# A nanobody against an archaeal MaoC-like domain-containing protein

The target is a MaoC-like domain-containing protein from Archaea.

Target sequence: MRYEDFKIGYKGEFSMTITEEKNKQFGDLVGDHNPVHFDEKRMKKSIFGRRATNGFLTESIIGSTLVKMFTSEDSIVIALKKEIKLMAPVFIGDTITATVTVKGTYPEKQRLLCDAIVKKQDAAEVVKAEFLVKILEV

Starting nanobody: QVQLQESGGGLVQAGGSLRLSCAASGYLSSRAVMGWYRQAPGKEREFVAAITGGGETTYADSVKGRFTISRDNAKNTVYLQMNSLKPEDTAVYYCAAFDFESPDEVYWGQGTQVTVSS

Structure prediction before any mutation:
Amino acid sequence: MRYEDFKIGYKGEFSMTITEEKNKQFGDLVGDHNPVHFDEKRMKKSIFGRRATNGFLTESIIGSTLVKMFTSEDSIVIALKKEIKLMAPVFIGDTITATVTVKGTYPEKQRLLCDAIVKKQDAAEVVKAEFLVKILEV
Amino acid sequence: QVQLQESGGGLVQAGGSLRLSCAASGYLSSRAVMGWYRQAPGKEREFVAAITGGGETTYADSVKGRFTISRDNAKNTVYLQMNSLKPEDTAVYYCAAFDFESPDEVYWGQGTQVTVSS
């Protein structure tokens, strides 16, 4: 697919289950060992009653979705700008699904404006986002 | 500007049941996490149960299988059904809420007394 094929309303999905191993690997990878994500004993005292997973890990699957939607032999996708709102907790064992939809087009610079929503298995909205992306035809 | 008001506390015999209610006034989004804490005399306040806007529940180990948290999003109300009550459940029960849309503070109710006699 090429830039002109990506119409308003074009959408894609990607799902991931956040396992204990993924939680640990992400924290180790980026050096984020916040007790919010790792200290079960302290988090049992919180309003969540348990550890919450890393919001950066949760939003990362929007990137996976963008790749699935826009990357081909004809094109690649580059994120230029994002605005992220974290709306609800995500816990270890949750399955999260990102849905990305093309909302606007800017043909002069081959950019797309995309909305993204991440939901849990119970349809709870946990991330709302807006991405400005560029399509490079290489 | 959010106020939480608990109700349904009282005196009950061991093995009995009570249902606590907590109504929110003011703006509280349907995505807010709501829950219950309790504090016995001379002890720290402890987590009891929480429910997300999507209905996912979390329970303290000491109450699992006996207590059920639920919510009515249309009424901005959270409930705690407490079954098989024990004298150890005697405490002031506090409603709490955390709203990601207004994340500055955890909101707290005034508390309602639950007393379980043997």

All structures and outcomes here are computed predictions, and none has been measured.

## CDR2 and CDR3

Trial 1 makes p.Glu56Val in the nanobody's CDR2 (numbering is sequential along each chain). Glu56 forms salt bridges with target Arg50 and Lys120 and rests against target Phe91, but it also lies near the target's acidic Asp94 and Asp122. Computed binding goes down relative to the starting design, and the variant has no reliable pose. Valine removes both the attraction and the repulsion, and the attraction seems to matter more.

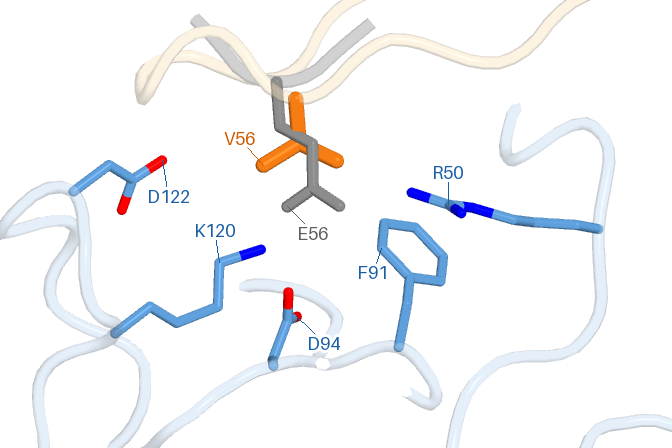
The p.Glu56Val site, with the old side chain in gray, the new one in orange, and target Arg50, Phe91, Asp94, Lys120 and Asp122 in blue. These views use one predicted model apiece and draw its polar contacts as dashes; the text goes by what most predictions agree on, which may be fewer bonds.

Trial 2 makes p.Glu101Gly in CDR3, where the glutamate only grazes target Lys85. The predicted effect is negative, and the nanobody cannot be placed with confidence. So faint a contact explains little, though glycine may loosen the loop or give up a longer-range attraction to the lysine.

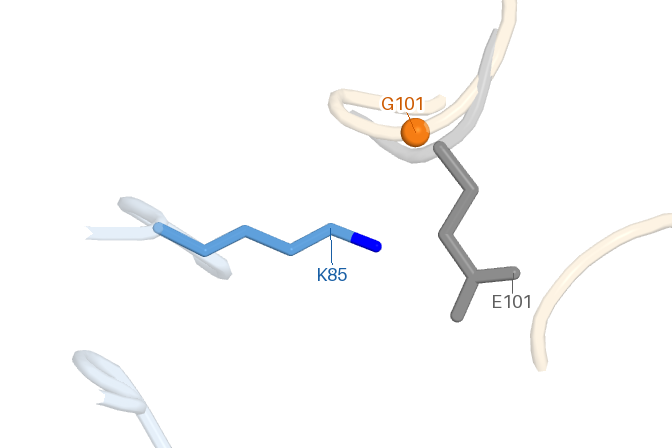
The p.Glu101Gly site beside target Lys85.

Next door, trial 3 introduces p.Ser102Glu at a residue with no lasting contact with the target. Computed binding goes down here too. No dependable pose emerges, and the contacts offer no explanation.

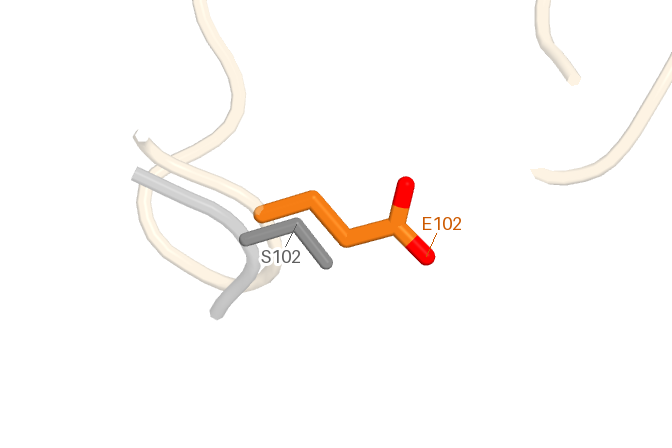
The p.Ser102Glu site, with no target residue near enough to draw.

Trial 4 returns to CDR2 with p.Gly54Ala, where the glycine brushes target Asp122 and Ala124. The added methyl group has a negative predicted effect. With the variant's placement uncertain, the cause stays open.

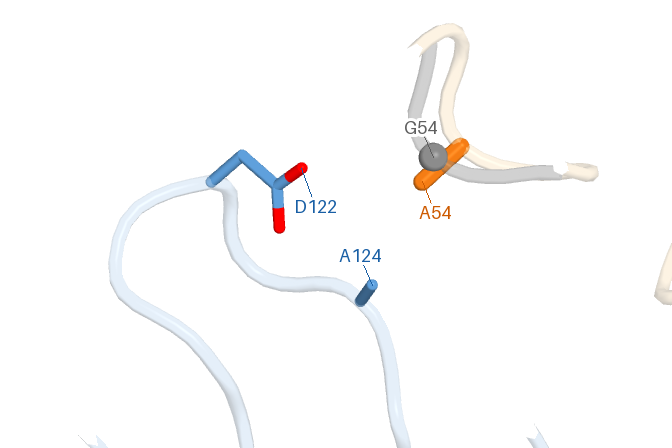
The p.Gly54Ala site with target Asp122 and Ala124.

In trial 5, p.Glu56Trp puts a large aromatic ring in place of the glutamate that pairs with target Arg50 and Lys120 and leans on Phe91. Computed binding goes down, leaving no convincing pose. Tryptophan could in principle stack on a phenylalanine or an arginine, but like valine it apparently cannot make up for the missing negative charge.

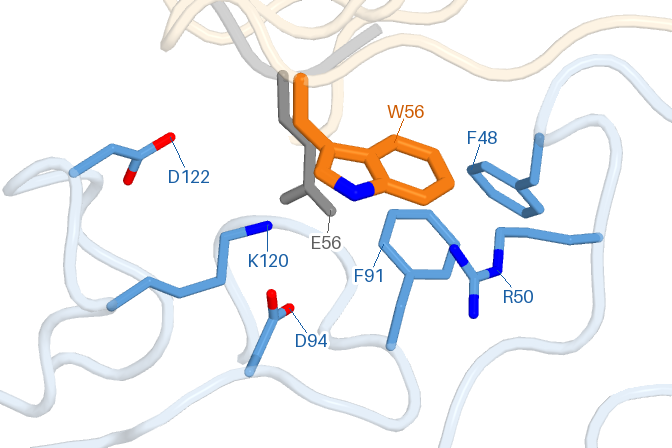
The p.Glu56Trp site among target Phe48, Arg50, Phe91, Asp94, Lys120 and Asp122.

## Around target Ile47, Phe48 and Met87

Trial 6, still on the starting design, makes p.Gly35Leu at the end of CDR1, where the glycine lightly touches target Ile47. The predicted effect is negative, and the variant's position on the target is unresolved. Nanobody Val33, Tyr37 and Phe98 already surround that isoleucine, so there may be no room for a leucine.

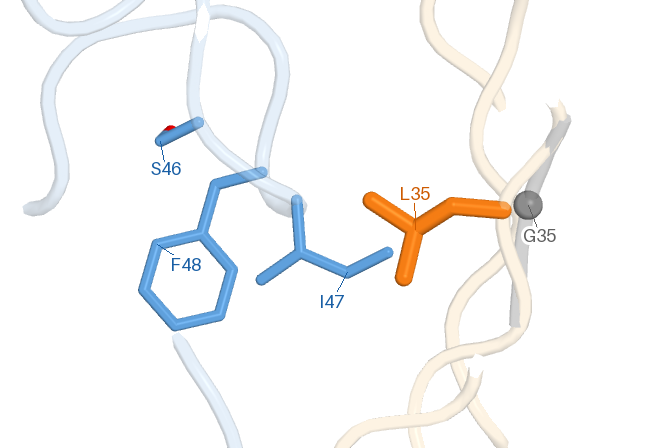
The p.Gly35Leu variant laid onto the earlier design's pose, with target Ser46, Ile47 and Phe48.

Trial 7 makes p.Phe100Ile in CDR3. The phenylalanine covers a nonpolar patch formed by target Phe48, Met87, Ala88 and Pro89. With isoleucine, computed binding goes down and no trustworthy pose remains. Hydrophobicity alone seems insufficient, perhaps because a shorter, branched side chain cannot span these target loops as a flat ring does.

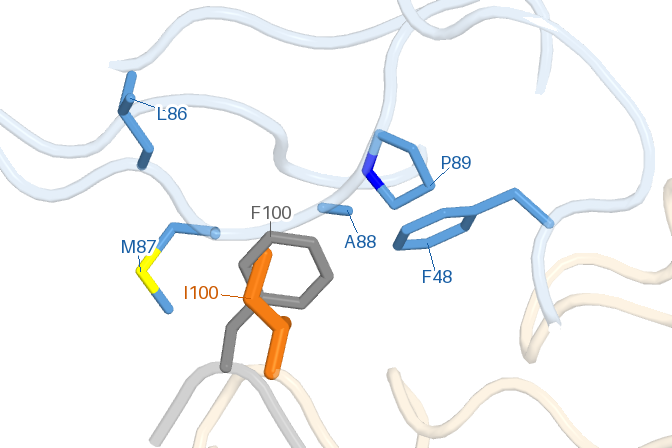
The p.Phe100Ile site with target Phe48, Leu86, Met87, Ala88 and Pro89.

Trial 8 replaces the same ring, over the same patch, with an acid through p.Phe100Glu. The predicted effect is again negative. There is no firm pose to inspect, but glutamate would probably lose the ring's packing and pay to shed water against a surface with no complementary charge.

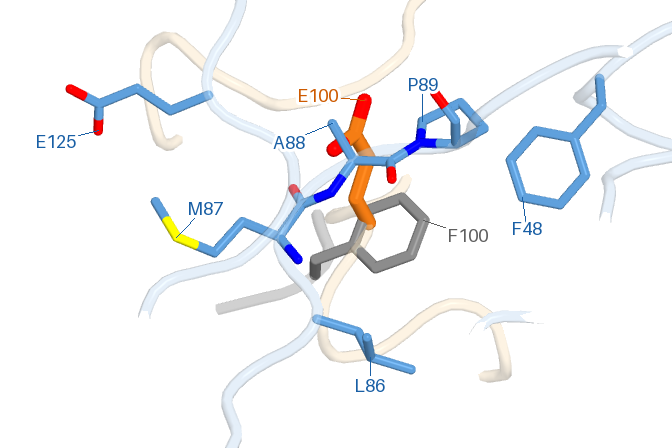
The p.Phe100Glu variant laid onto the earlier design's pose, with target Phe48, Leu86 to Pro89, and Glu125.

Trial 9 makes p.Arg31Asn in CDR1, where the arginine lies against target Met87. Computed binding goes up, and this variant replaces the start as the best design so far. Asn31 only skims target Met87, Ala88 and Glu125, so no strong new contact accounts for the gain. Possibly a compact, neutral side chain costs less to hold at this edge than a long, flexible, charged one.

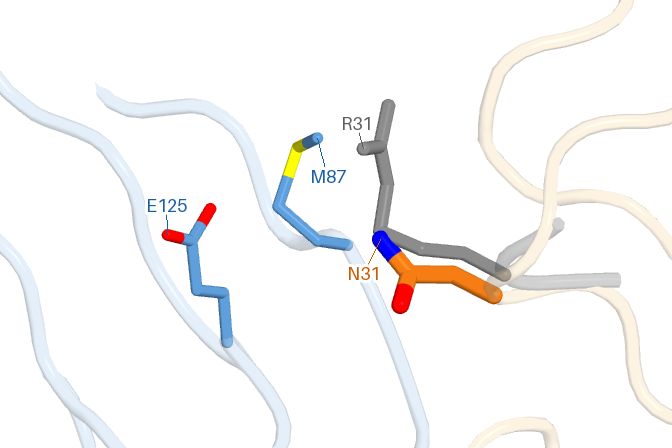
The p.Arg31Asn site with target Met87 and Glu125.

## CDR2 and the target's charged patch

Working from the Asn31 design, trial 10 makes p.Glu56Asn, putting a neutral amide in place of the carboxylate that bridges to target Arg50 and Lys120. Computed binding goes down sharply, and the complex has no well-defined pose. Taken with valine and tryptophan, this suggests that the position needs a negative charge and that polarity alone will not do.

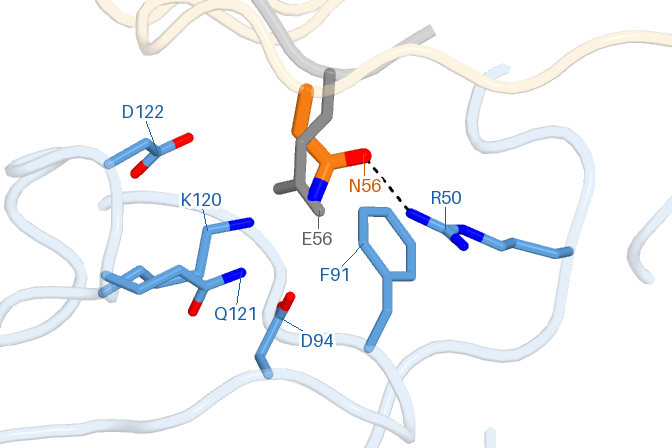
The p.Glu56Asn site with target Arg50, Phe91, Asp94 and Lys120 to Asp122.

Trial 11 makes p.Gly54Arg at the glycine that just reaches target Asp122 and Ala124. The predicted effect is about neutral, and the mutation is not kept. Arg54 lies against both residues and hydrogen bonds to the backbone of Asp122, while nanobody Thr52 loses its contact with target Phe91. The gain and the loss may roughly cancel.

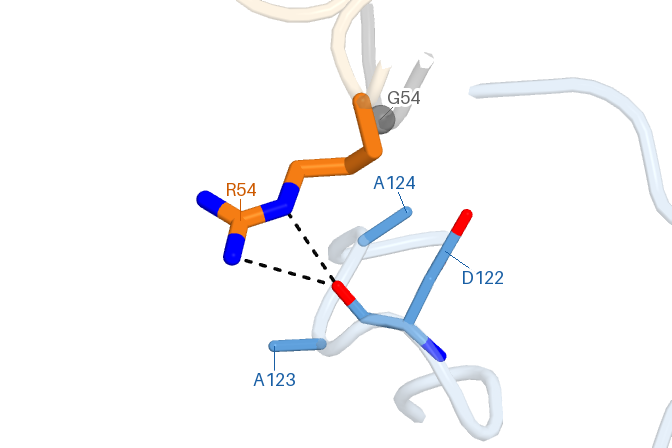
The p.Gly54Arg site with target Asp122, Ala123 and Ala124.

## The base of CDR3

In trial 12, p.Phe98Asn replaces a ring that sits against target Ile47 and Phe48. The predicted effect is strongly negative, with no credible placement of the nanobody. A small polar amide is probably a poor partner for these hydrophobic side chains.

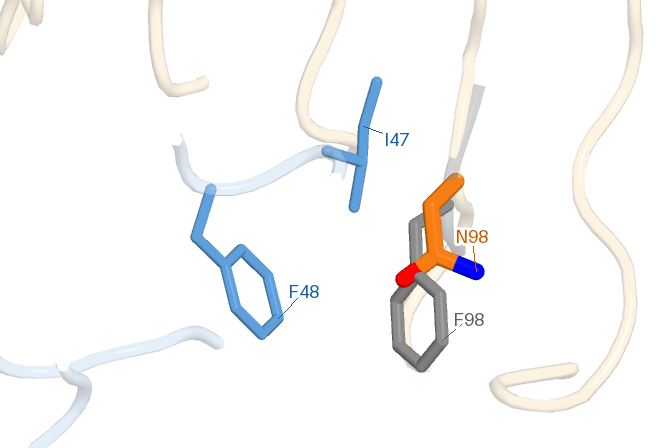
The p.Phe98Asn site with target Ile47 and Phe48.

Trial 13 makes p.Val106Leu near the other end of CDR3, where the valine has no consistent contact with the target. Computed binding goes up, so Leu106 joins Asn31 in the best design so far. The leucine makes no persistent contact either, and nanobody Phe100 loses its packing against target Pro89. The contacts do not explain the gain, although an effect on the loop's shape is conceivable.

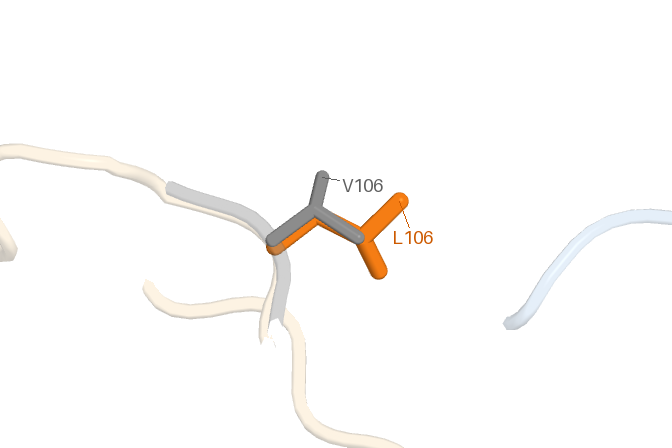
The p.Val106Leu site, with no target residue within drawing distance.

## CDR2 beside target Asp122

Trial 14 shortens the CDR2 acid by one methylene with p.Glu56Asp. In the best design so far, Glu56 forms salt bridges with target Arg50 and Lys120 while sitting close to Asp94 and Asp122. The predicted effect is positive, and Asp56 is carried forward with Asn31 and Leu106. It keeps the salt bridges and remains near target Asp94, but is no longer close to Asp122. The likely advantage is that it sheds some repulsion while keeping the attraction that valine, tryptophan and asparagine all give up.

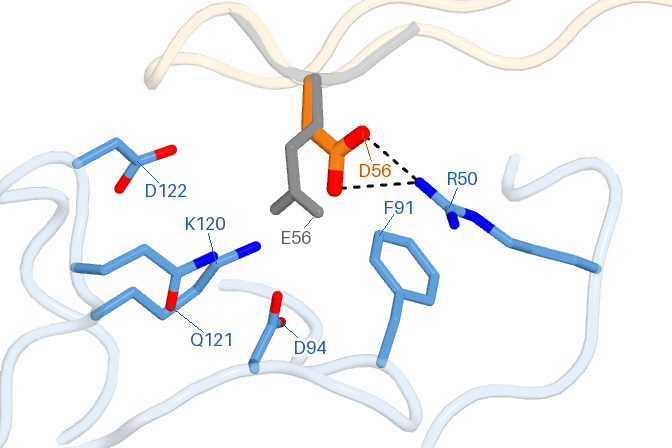
The p.Glu56Asp site with target Arg50, Phe91, Asp94 and Lys120 to Asp122.

Trial 15 makes p.Gly54Ala on this new background, where the glycine still brushes target Asp122 and Ala124. Computed binding goes down by a large margin. Ala54 makes the same faint contacts, but nanobody Asp56 loses its salt bridge with target Arg50 and comes close to Asp122. The harm therefore appears to be indirect, through the placement of the nearby acid. Since arginine is tolerated here in the Glu56 background, neither a simple lack of space nor a strict need for glycine fits all the trials.

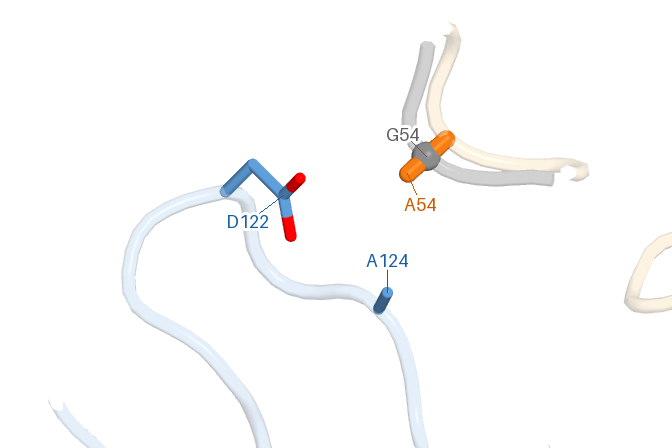
The p.Gly54Ala site next to target Asp122 and Ala124.

## CDR3 against target Ile47 and Phe48

Trial 16 makes p.Phe98Asp, placing a short acid where the ring meets target Ile47 and Phe48. The predicted effect is large and negative, and Phe98 stays. Asp98 still touches Ile47 but no longer Phe48, and nanobody Phe100 loses contact with target Leu86. Nanobody Thr58 gains a hydrogen bond to the backbone of target Phe48, and nanobody Leu106 now reaches target Ile47, yet these do not compensate. As with asparagine, the probable cost is the loss of a broad nonpolar face, perhaps made worse by a partly buried charge.

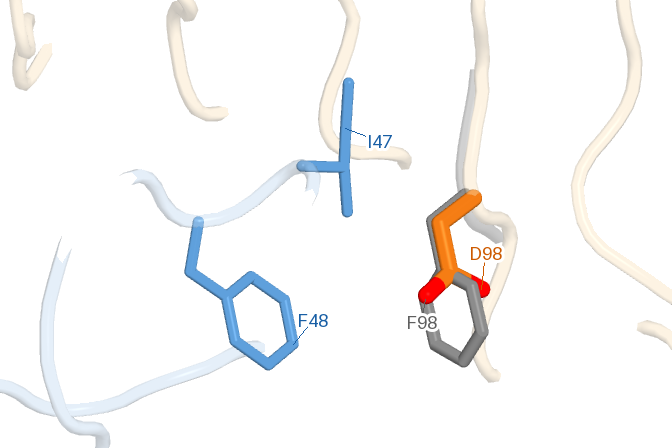
The p.Phe98Asp site with target Ile47 and Phe48.

## The whole interface

The best design overall comes from trial 14 and carries p.Arg31Asn, p.Glu56Asp and p.Val106Leu. Its computed binding is far better than that of the start, though the interface is predicted with only moderate confidence.

Final nanobody: QVQLQESGGGLVQAGGSLRLSCAASGYLSSNAVMGWYRQAPGKEREFVAAITGGGDTTYADSVKGRFTISRDNAKNTVYLQMNSLKPEDTAVYYCAAFDFESPDELYWGQGTQVTVSS

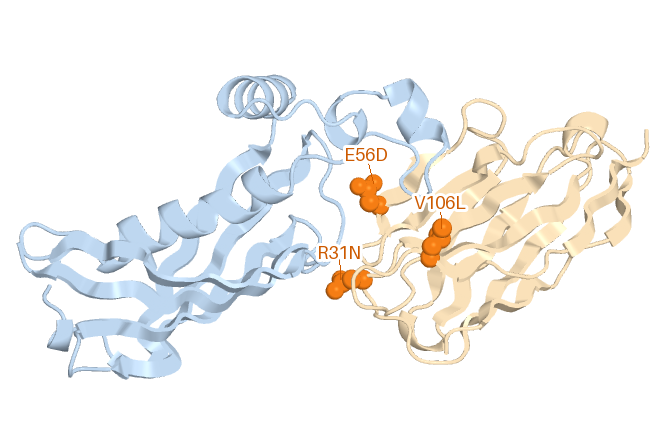
The final complex, with the target in pale blue, the nanobody in pale orange and the side chains that differ from the start as orange spheres.

The predictions favor a binder that covers the target's hydrophobic loops with aromatic rings: Phe98 against target Ile47 and Phe48, and Phe100 against target Phe48, Leu86, Met87 and Ala88. They also favor an acid at nanobody position 56, preferably aspartate, which reaches target Arg50 and Lys120 while staying clear of Asp122. Asparagine at 31 and leucine at 106 are preferred to the starting residues, for reasons the contacts leave unclear.

The rest of the modelled interface comes from positions that no trial varies. In the nanobody framework, Tyr37 hydrogen bonds to the target backbone from Lys45 to Ile47, Phe47 lies against target Lys45, Ile47 and Gly49, and Asp61 pairs with target Lys44. In the CDRs, Val33 meets target Phe48 and Pro89, Thr52 meets target Phe91, and Thr58 hydrogen bonds to target Arg50.

The predictions disfavor a neutral residue at nanobody position 56, a small polar or acidic one at 98, and isoleucine or glutamate at 100. They also argue against alanine at 54, leucine at 35, glycine at 101 and glutamate at 102, so a position with little or no target contact is not necessarily free to change.